The target was a THAP-type domain-containing protein from the musk beetle Aromia moschata, possibly just one domain of it. The site was made mostly of loops, mixing charged side chains with hydrophobic and aromatic ones.

Target sequence: MNHYCCVPRCSSWIKRDPQLTFHIFPEQGKHQVSPINKFGQKERIDKRKAWILKLRIGKPISKFMRVCSLYFAEEDYFYRSRDSKKRKILKNTAVPSNS

Starting antibody Fv: VH: QVQLVQSGAEVKKPGSSVKVSCKASGGTSSSFYIGWVRQAPGQGLEWVGSVLISKGIINYARKFQGRVTITADKSSNIAYMELTSLRFEDTAVYYCARFRLVPPLLESSGSDEGSTVWGQGTTVTVSS VL: QSALTQPPSASGSPGQSVTISCTGTYNDVRHNNYVSWYQQHAGKVPKLMIFEDSKRPSGVPDRFSGSKSGNTASLTVSGLQAEDEADYYCSSDGKKLLSVVFGGGTKLTVL

Computed backbone of the complex, before any changes:
Amino acid sequence: MNHYCCVPRCSSWIKRDPQLTFHIFPEQGKHQVSPINKFGQKERIDKRKAWILKLRIGKPISKFMRVCSLYFAEEDYFYRSRDSKKRKILKNTAVPSNS
Amino acid sequence: QVQLVQSGAEVKKPGSSVKVSCKASGGTSSSFYIGWVRQAPGQGLEWVGSVLISKGIINYARKFQGRVTITADKSSNIAYMELTSLRFEDTAVYYCARFRLVPPLLESSGSDEGSTVWGQGTTVTVSS
Amino acid sequence: QSALTQPPSASGSPGQSVTISCTGTYNDVRHNNYVSWYQQHAGKVPKLMIFEDSKRPSGVPDRFSGSKSGNTASLTVSGLQAEDEADYYCSSDGKKLLSVVFGGGTKLTVL
């Protein structure tokens, strides 16, 4: 299965970059987030819209589009053990960032 | 601005190990990673391995797989490279350098953040 | 690991232009293989001269120019000066994340 990062000019994909994780976009209207904007102020916004704005996506989001873990801080993840395997899970509050 | 400072020269016997450090100071961006590059006397540049400190991602050149271990301390922004089972042909200057990450990250354009920076090099001599 | 091929040597007289080639193989259909060029004087650390195929860092004279066509990158040094005598390396991203490939180097001699 081939997952590609949809961020403009990003060439990450699951076969080349097995250490990366690939995340689908949040559902529109389900969650609100308050990311810090570039002026240092919190801005309450729909989570899906926040991802689109931060990543500068100019086309409609499809169900196949993914964003790779390069665009999330380590603090955006928590770890859960499953069958003796530690898995990295993206927090509900995560918004892509400059890293 | 950004500066990479490496640990001092080492003289080692065959079969032993060496651990070289590389401290990055003067600013850190997750748009760059630390690569280890060596240069044997009279030879070209050879990539050994890399670490993206901010994400904890590490990769090694196939030639060194099994003999090299790269680690990093995120809080101090220091990367380490350890090479084991040293051979005479491992005699080289070992550089750390700050390379631009393949996918351009958000807001990574501009000034000195576009420039690769090299450490001063650490001479490792393997002799009996 | 991909190979980048450079001529082992190049030469020119002061005031002339010299072009050094760097030829590689691209194996990733979605990969943008930006090429960098480094200058290394004897006994010194490498210095970045060109990044992202054709961009110059601050402080690098505009007589150093880079280009790429197909799988071949070129470094052109115009108005050649004695201090340009050095080894020149091209590099690009490798197949794996965070991997780097270097060319074998070109010794530039100023006649």

Numbering runs sequentially along each chain. All structures and outcomes here were computed, and none was confirmed by experiment.

In trial 1, heavy L52P/light K95P made for a worse predicted binder. Heavy Leu52 had only grazed target Leu70, as light Lys95 had target Arg16, yet the variant had no reliable pose. Proline restricts the backbone, so either swap may have distorted its loop.

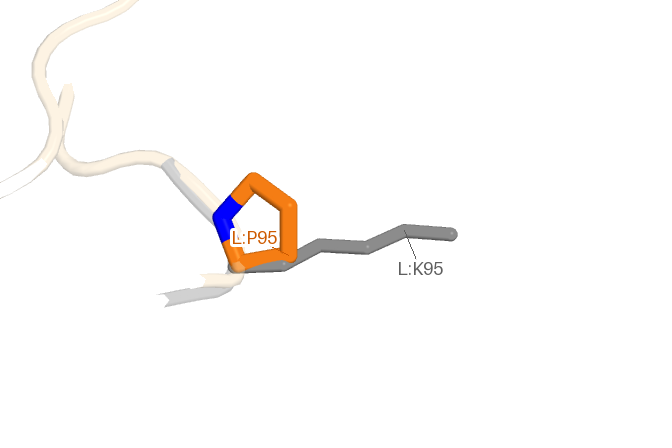
Light K95P is laid onto the earlier pose, with the old side chain gray, the new one orange, and no target residue (blue in the close-ups) near enough to draw. Dashes in these pictures mark polar contacts in a single prediction; only those that persist from model to model count as bonds in the text.

The heavy P104T variant of trial 2 was predicted to bind about as strongly as the current lead, still the starting design. A faint contact with target Arg9 gave way to one with Asn98, suggesting that this CDR-H3 side chain contributed little.

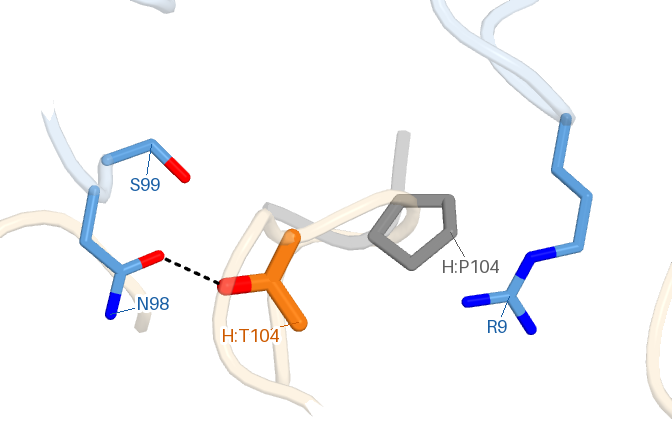
Heavy P104T is shown with target Arg9, Asn98 and Ser99.

Trial 3, heavy S31F/light N32R, was beneficial for predicted binding and became the current lead. Heavy Ser31 in CDR-H1 had no stable contact, whereas phenylalanine rested against target Tyr71 and Asn98. Light residue 32 only brushed target Ser11 before and after. The pose shifted, bringing heavy Val102 onto target Cys10 and breaking the backbone hydrogen bond from heavy Ile58 to target Gln19. The added hydrophobic packing probably helped, though neither swap was tested alone.

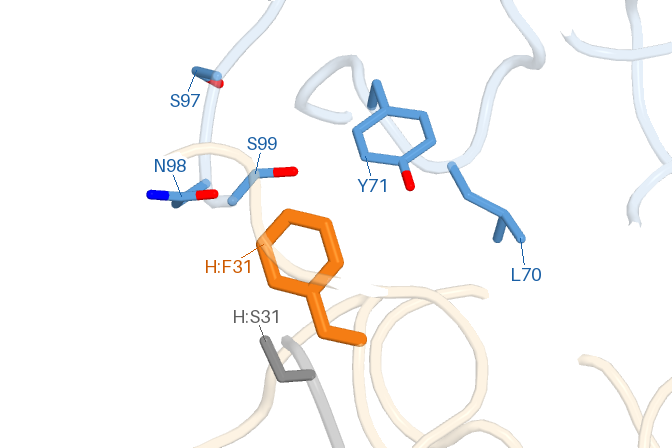
Heavy S31F is shown with target Leu70, Tyr71 and Ser97 to Ser99.

In trial 4, heavy F31E/N59F gave a much worse modelled binder, with no dependable pose. Glutamate put a charge where a ring had met target Tyr71, a plausible mismatch. But heavy Asn59, which had skimmed target Gln19, also became much bulkier, so the cause was unclear.

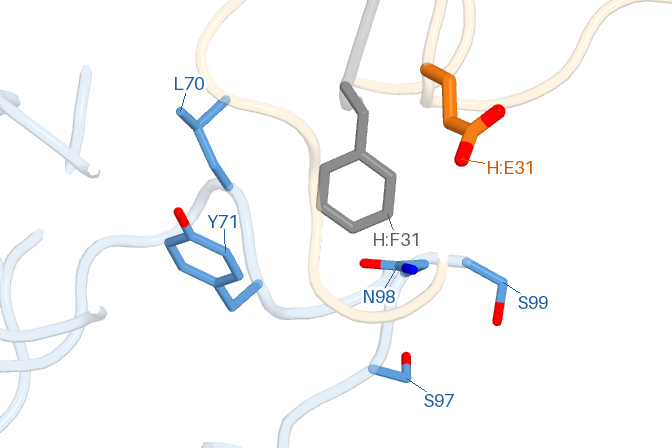
Heavy F31E is shown with target Leu70, Tyr71 and Ser97 to Ser99.

The light H31G variant of trial 5 was expected to bind about as well as the current lead. This CDR-L1 histidine had lain against target Tyr4, Ser11 and Trp13 and hydrogen-bonded to the Ser11 backbone. Glycine kept none of that, while heavy Lys55 gained packing against target Glu74. Evidently the histidine's contacts were dispensable.

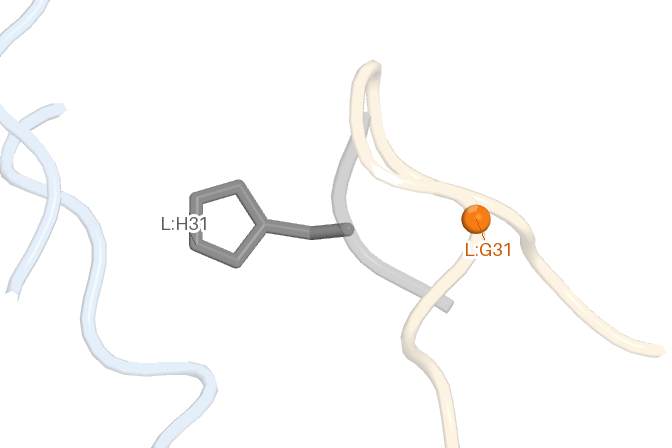
Light H31G is shown with the old binder laid onto the new pose and no target residue within drawing range.

Trial 6, heavy F31A/light L97I, was detrimental to predicted binding. Alanine no longer reached target Tyr71 and Asn98, and heavy Val102 left target Cys10. Light Ile97 preserved leucine's contacts with target Asp17 and Leu20 and added a backbone hydrogen bond to Asp17, making the shortened heavy side chain the likelier culprit.

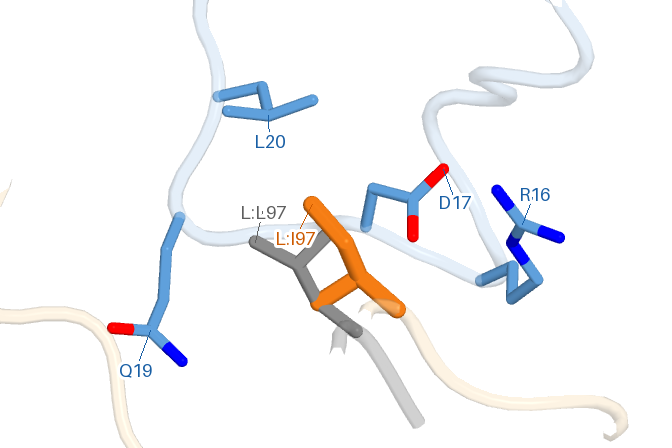
Light L97I is shown with target Arg16, Asp17, Gln19 and Leu20.

In trial 7, heavy K55L/light D93N produced a weaker computed binder. Heavy Lys55 in CDR-H2 had donated hydrogen bonds to the backbone of target Ser69 and Phe72 and formed a salt bridge with Glu74. Leucine could do neither. Light Asn93 also gave up aspartate's salt bridge to target Arg16, so either loss could have mattered.

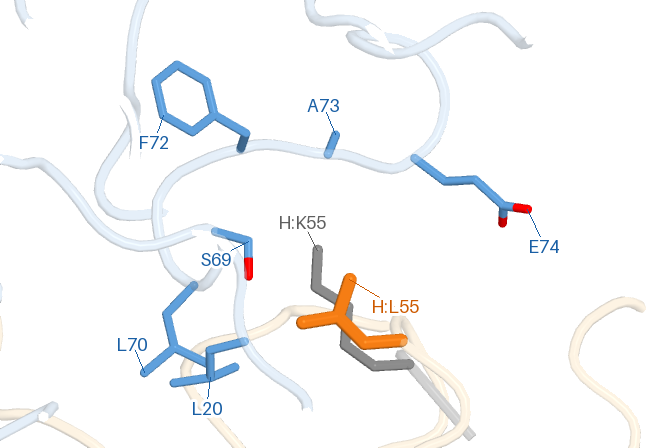
Heavy K55L is shown with target Leu20, Ser69, Leu70 and Phe72 to Glu74.

The heavy K55G variant of trial 8 was predicted to bind far less strongly than the current lead, and it had no convincing pose. This swap isolated the lysine. Its amino group, reaching backbone carbonyls and target Glu74, was probably an anchor despite the like charge of target Lys88 nearby.

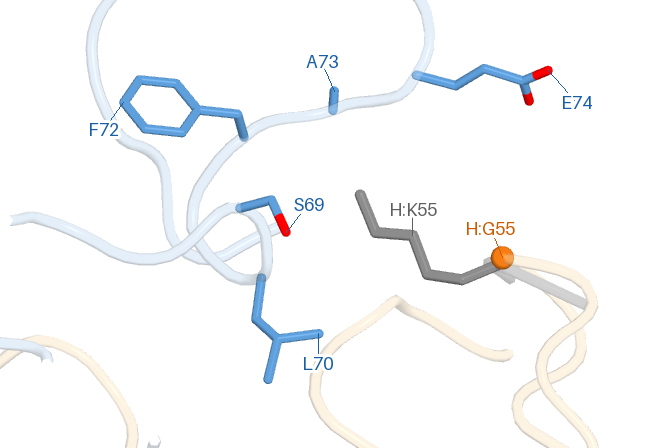
Heavy K55G is shown with target Ser69, Leu70 and Phe72 to Glu74.

Trial 9, heavy S29Y/light L97N, hurt predicted binding. Heavy residue 29 made no lasting contact in either form. Light Asn97 in CDR-L3 stayed against target Asp17 and gained hydrogen bonds with Gln19 and the Arg16 backbone, but lost Leu20. Heavy Lys55 also lost its hydrogen bonds to the target backbone. The new polar contacts apparently did not compensate.

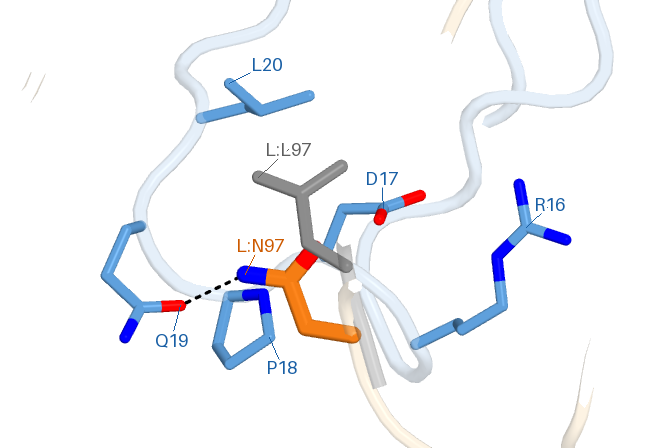
Light L97N is shown with target Arg16 to Leu20.

In trial 10, heavy F31L/light H31S made for a better predicted binder and took over as the current lead. Leucine covered target Tyr71 and Asn98 as phenylalanine had, while serine dropped the histidine's contacts. Heavy Leu105 gained target Val7, light Arg30 and Arg32 settled against target Trp13 and Ser11 respectively, and heavy Arg100 moved away from the like-charged target Arg9. Smaller side chains may have allowed a closer fit, but the credit could not be divided.

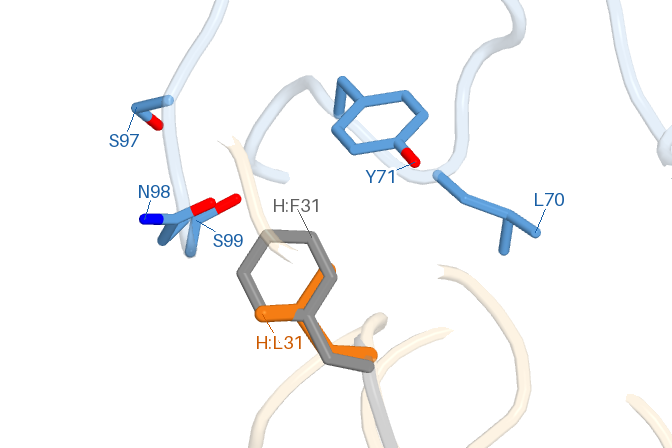
Heavy F31L is shown with target Leu70, Tyr71 and Ser97 to Ser99.

The heavy L31F/D112E variant of trial 11 was expected to bind much more weakly than the current lead. Phenylalanine still met target Tyr71 and Asn98, and heavy residue 112 had no regular contact either way. Heavy Leu105 lost target Val7, however, and heavy Ser30 and light Tyr34 lost hydrogen bonds to the backbone of target Ser99 and Arg9 respectively. The contacts at the swapped positions did not explain so large a drop.

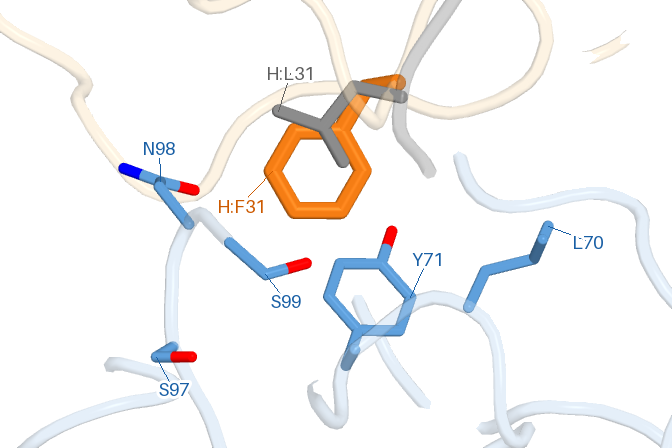
Heavy L31F is shown with target Leu70, Tyr71 and Ser97 to Ser99.

Trial 12, heavy L106P, benefited modelled binding and became the current lead. Leu106 had by then no consistent target contact, whereas proline nestled against target Pro8, Leu55 and Arg56. Heavy Ser108 also gained a hydrogen bond to target Asn98. The compact ring probably suited this partly hydrophobic patch and may have steadied CDR-H3, outweighing the return of heavy Arg100 toward target Arg9.

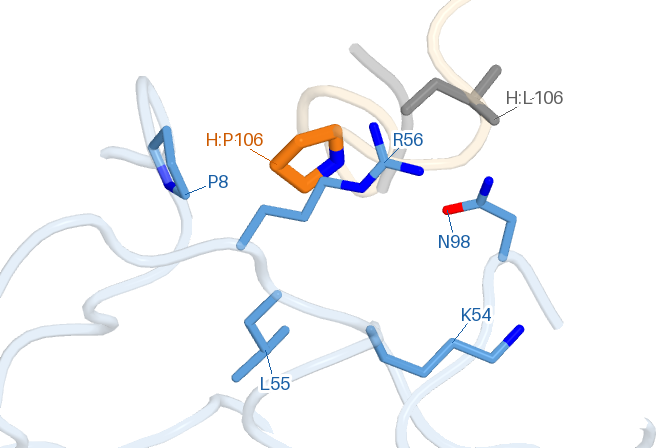
Heavy L106P is shown with target Pro8, Lys54, Leu55, Arg56 and Asn98.

In trial 13, heavy L31F/L105W gave a far worse predicted binder. Leu105 had fitted among target Val7, Tyr71 and Pro96 to Asn98, with a backbone hydrogen bond to Asn98. Tryptophan reached target Lys54 and Leu55 but lost Val7 and that bond. Phe31 kept leucine's partners, yet heavy Val102 left target Cys10 and Leu70, and heavy Lys55 lost its salt bridge. The extra bulk may have displaced the loops.

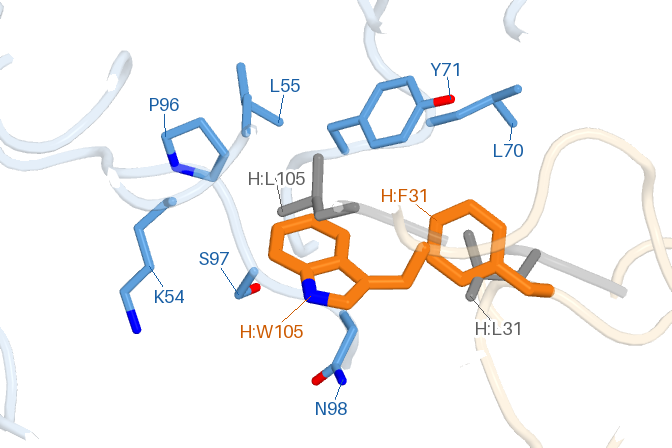
Heavy L105W and L31F are shown with target Lys54, Leu55, Leu70, Tyr71 and Pro96 to Asn98.

The heavy I57L/L105W variant of trial 14 was computed to bind far less strongly than the current lead. Leu57 sat more firmly against target Gln19, and heavy Glu107 gained a salt bridge to target Arg56. But tryptophan again traded target Val7 for Leu55, while heavy Leu31 and Val102 lost target Tyr71 and Cys10 respectively.

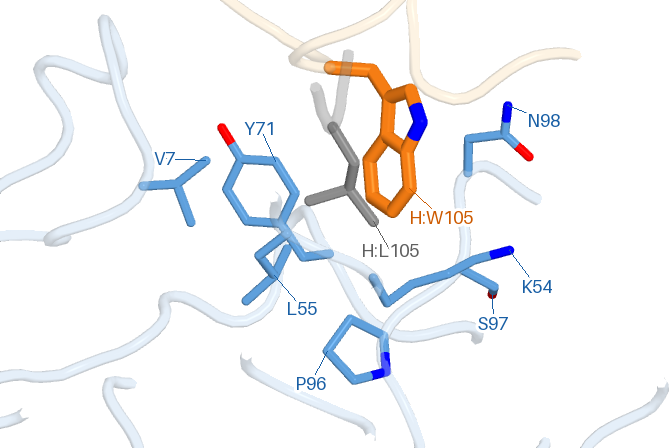
Heavy L105W is shown with target Val7, Lys54, Leu55, Tyr71 and Pro96 to Asn98.

Trial 15, heavy L105W/light K95L, was strongly detrimental to predicted binding. Light residue 95 merely grazed target Arg16 in both forms. Tryptophan lay against target Leu55, Arg56 and Asn98, having left Val7, Tyr71, Pro96 and Ser97. It was never tested alone, but every variant carrying it fell sharply and lost the contact between heavy Val102 and target Cys10, suggesting that it was too large here.

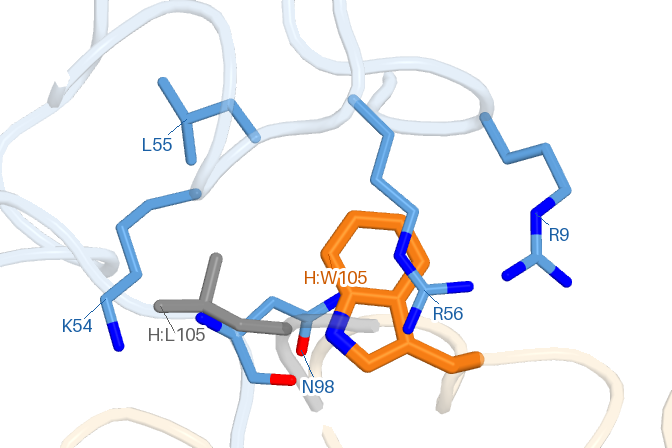
Heavy L105W is shown, old binder laid onto the new pose, with target Arg9, Lys54 to Arg56 and Asn98.

The best design overall came from trial 12 and carried heavy S31L/L106P and light H31S/N32R. Its predicted binding was far better than the starting design's, with moderate confidence in the modelled interface.

Final sequence: VH: QVQLVQSGAEVKKPGSSVKVSCKASGGTSSLFYIGWVRQAPGQGLEWVGSVLISKGIINYARKFQGRVTITADKSSNIAYMELTSLRFEDTAVYYCARFRLVPPLPESSGSDEGSTVWGQGTTVTVSS VL: QSALTQPPSASGSPGQSVTISCTGTYNDVRSRNYVSWYQQHAGKVPKLMIFEDSKRPSGVPDRFSGSKSGNTASLTVSGLQAEDEADYYCSSDGKKLLSVVFGGGTKLTVL

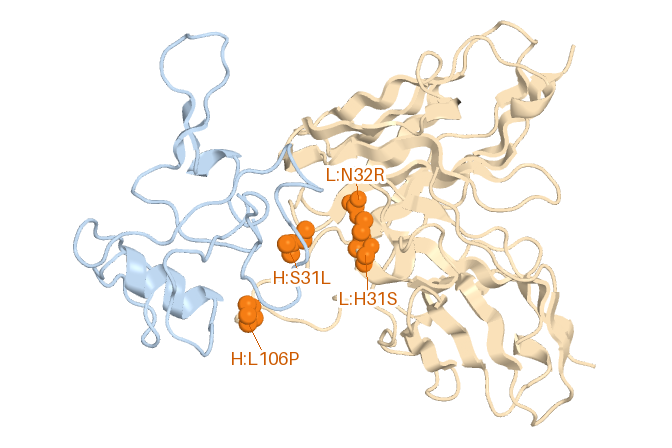
The whole final complex is shown with the target pale blue, the binder pale orange, and side chains that differ from the start as orange spheres.

Overall, the predictions favored a hydrophobic center around target Tyr71, supplied by heavy Leu31, Val102 and a modestly sized Leu105, with heavy Pro106 against target Pro8, Leu55 and Arg56. They favored lysine at heavy 55 to engage target Glu74 and the neighboring backbone, and probably an aliphatic residue at light 97 for target Leu20. At the rim, heavy Glu113 and light Glu52 paired with target Arg9, and heavy Glu107 with target Lys54, though these acids were never varied. Heavy 104 and light 31 tolerated change.

The clearest thing to avoid was removing the heavy Lys55 side chain. On evidence from paired swaps only, the predictions also disfavored tryptophan at heavy 105, alanine or glutamate at heavy 31, a return to phenylalanine there in the later designs, and prolines placed together at heavy 52 and light 95.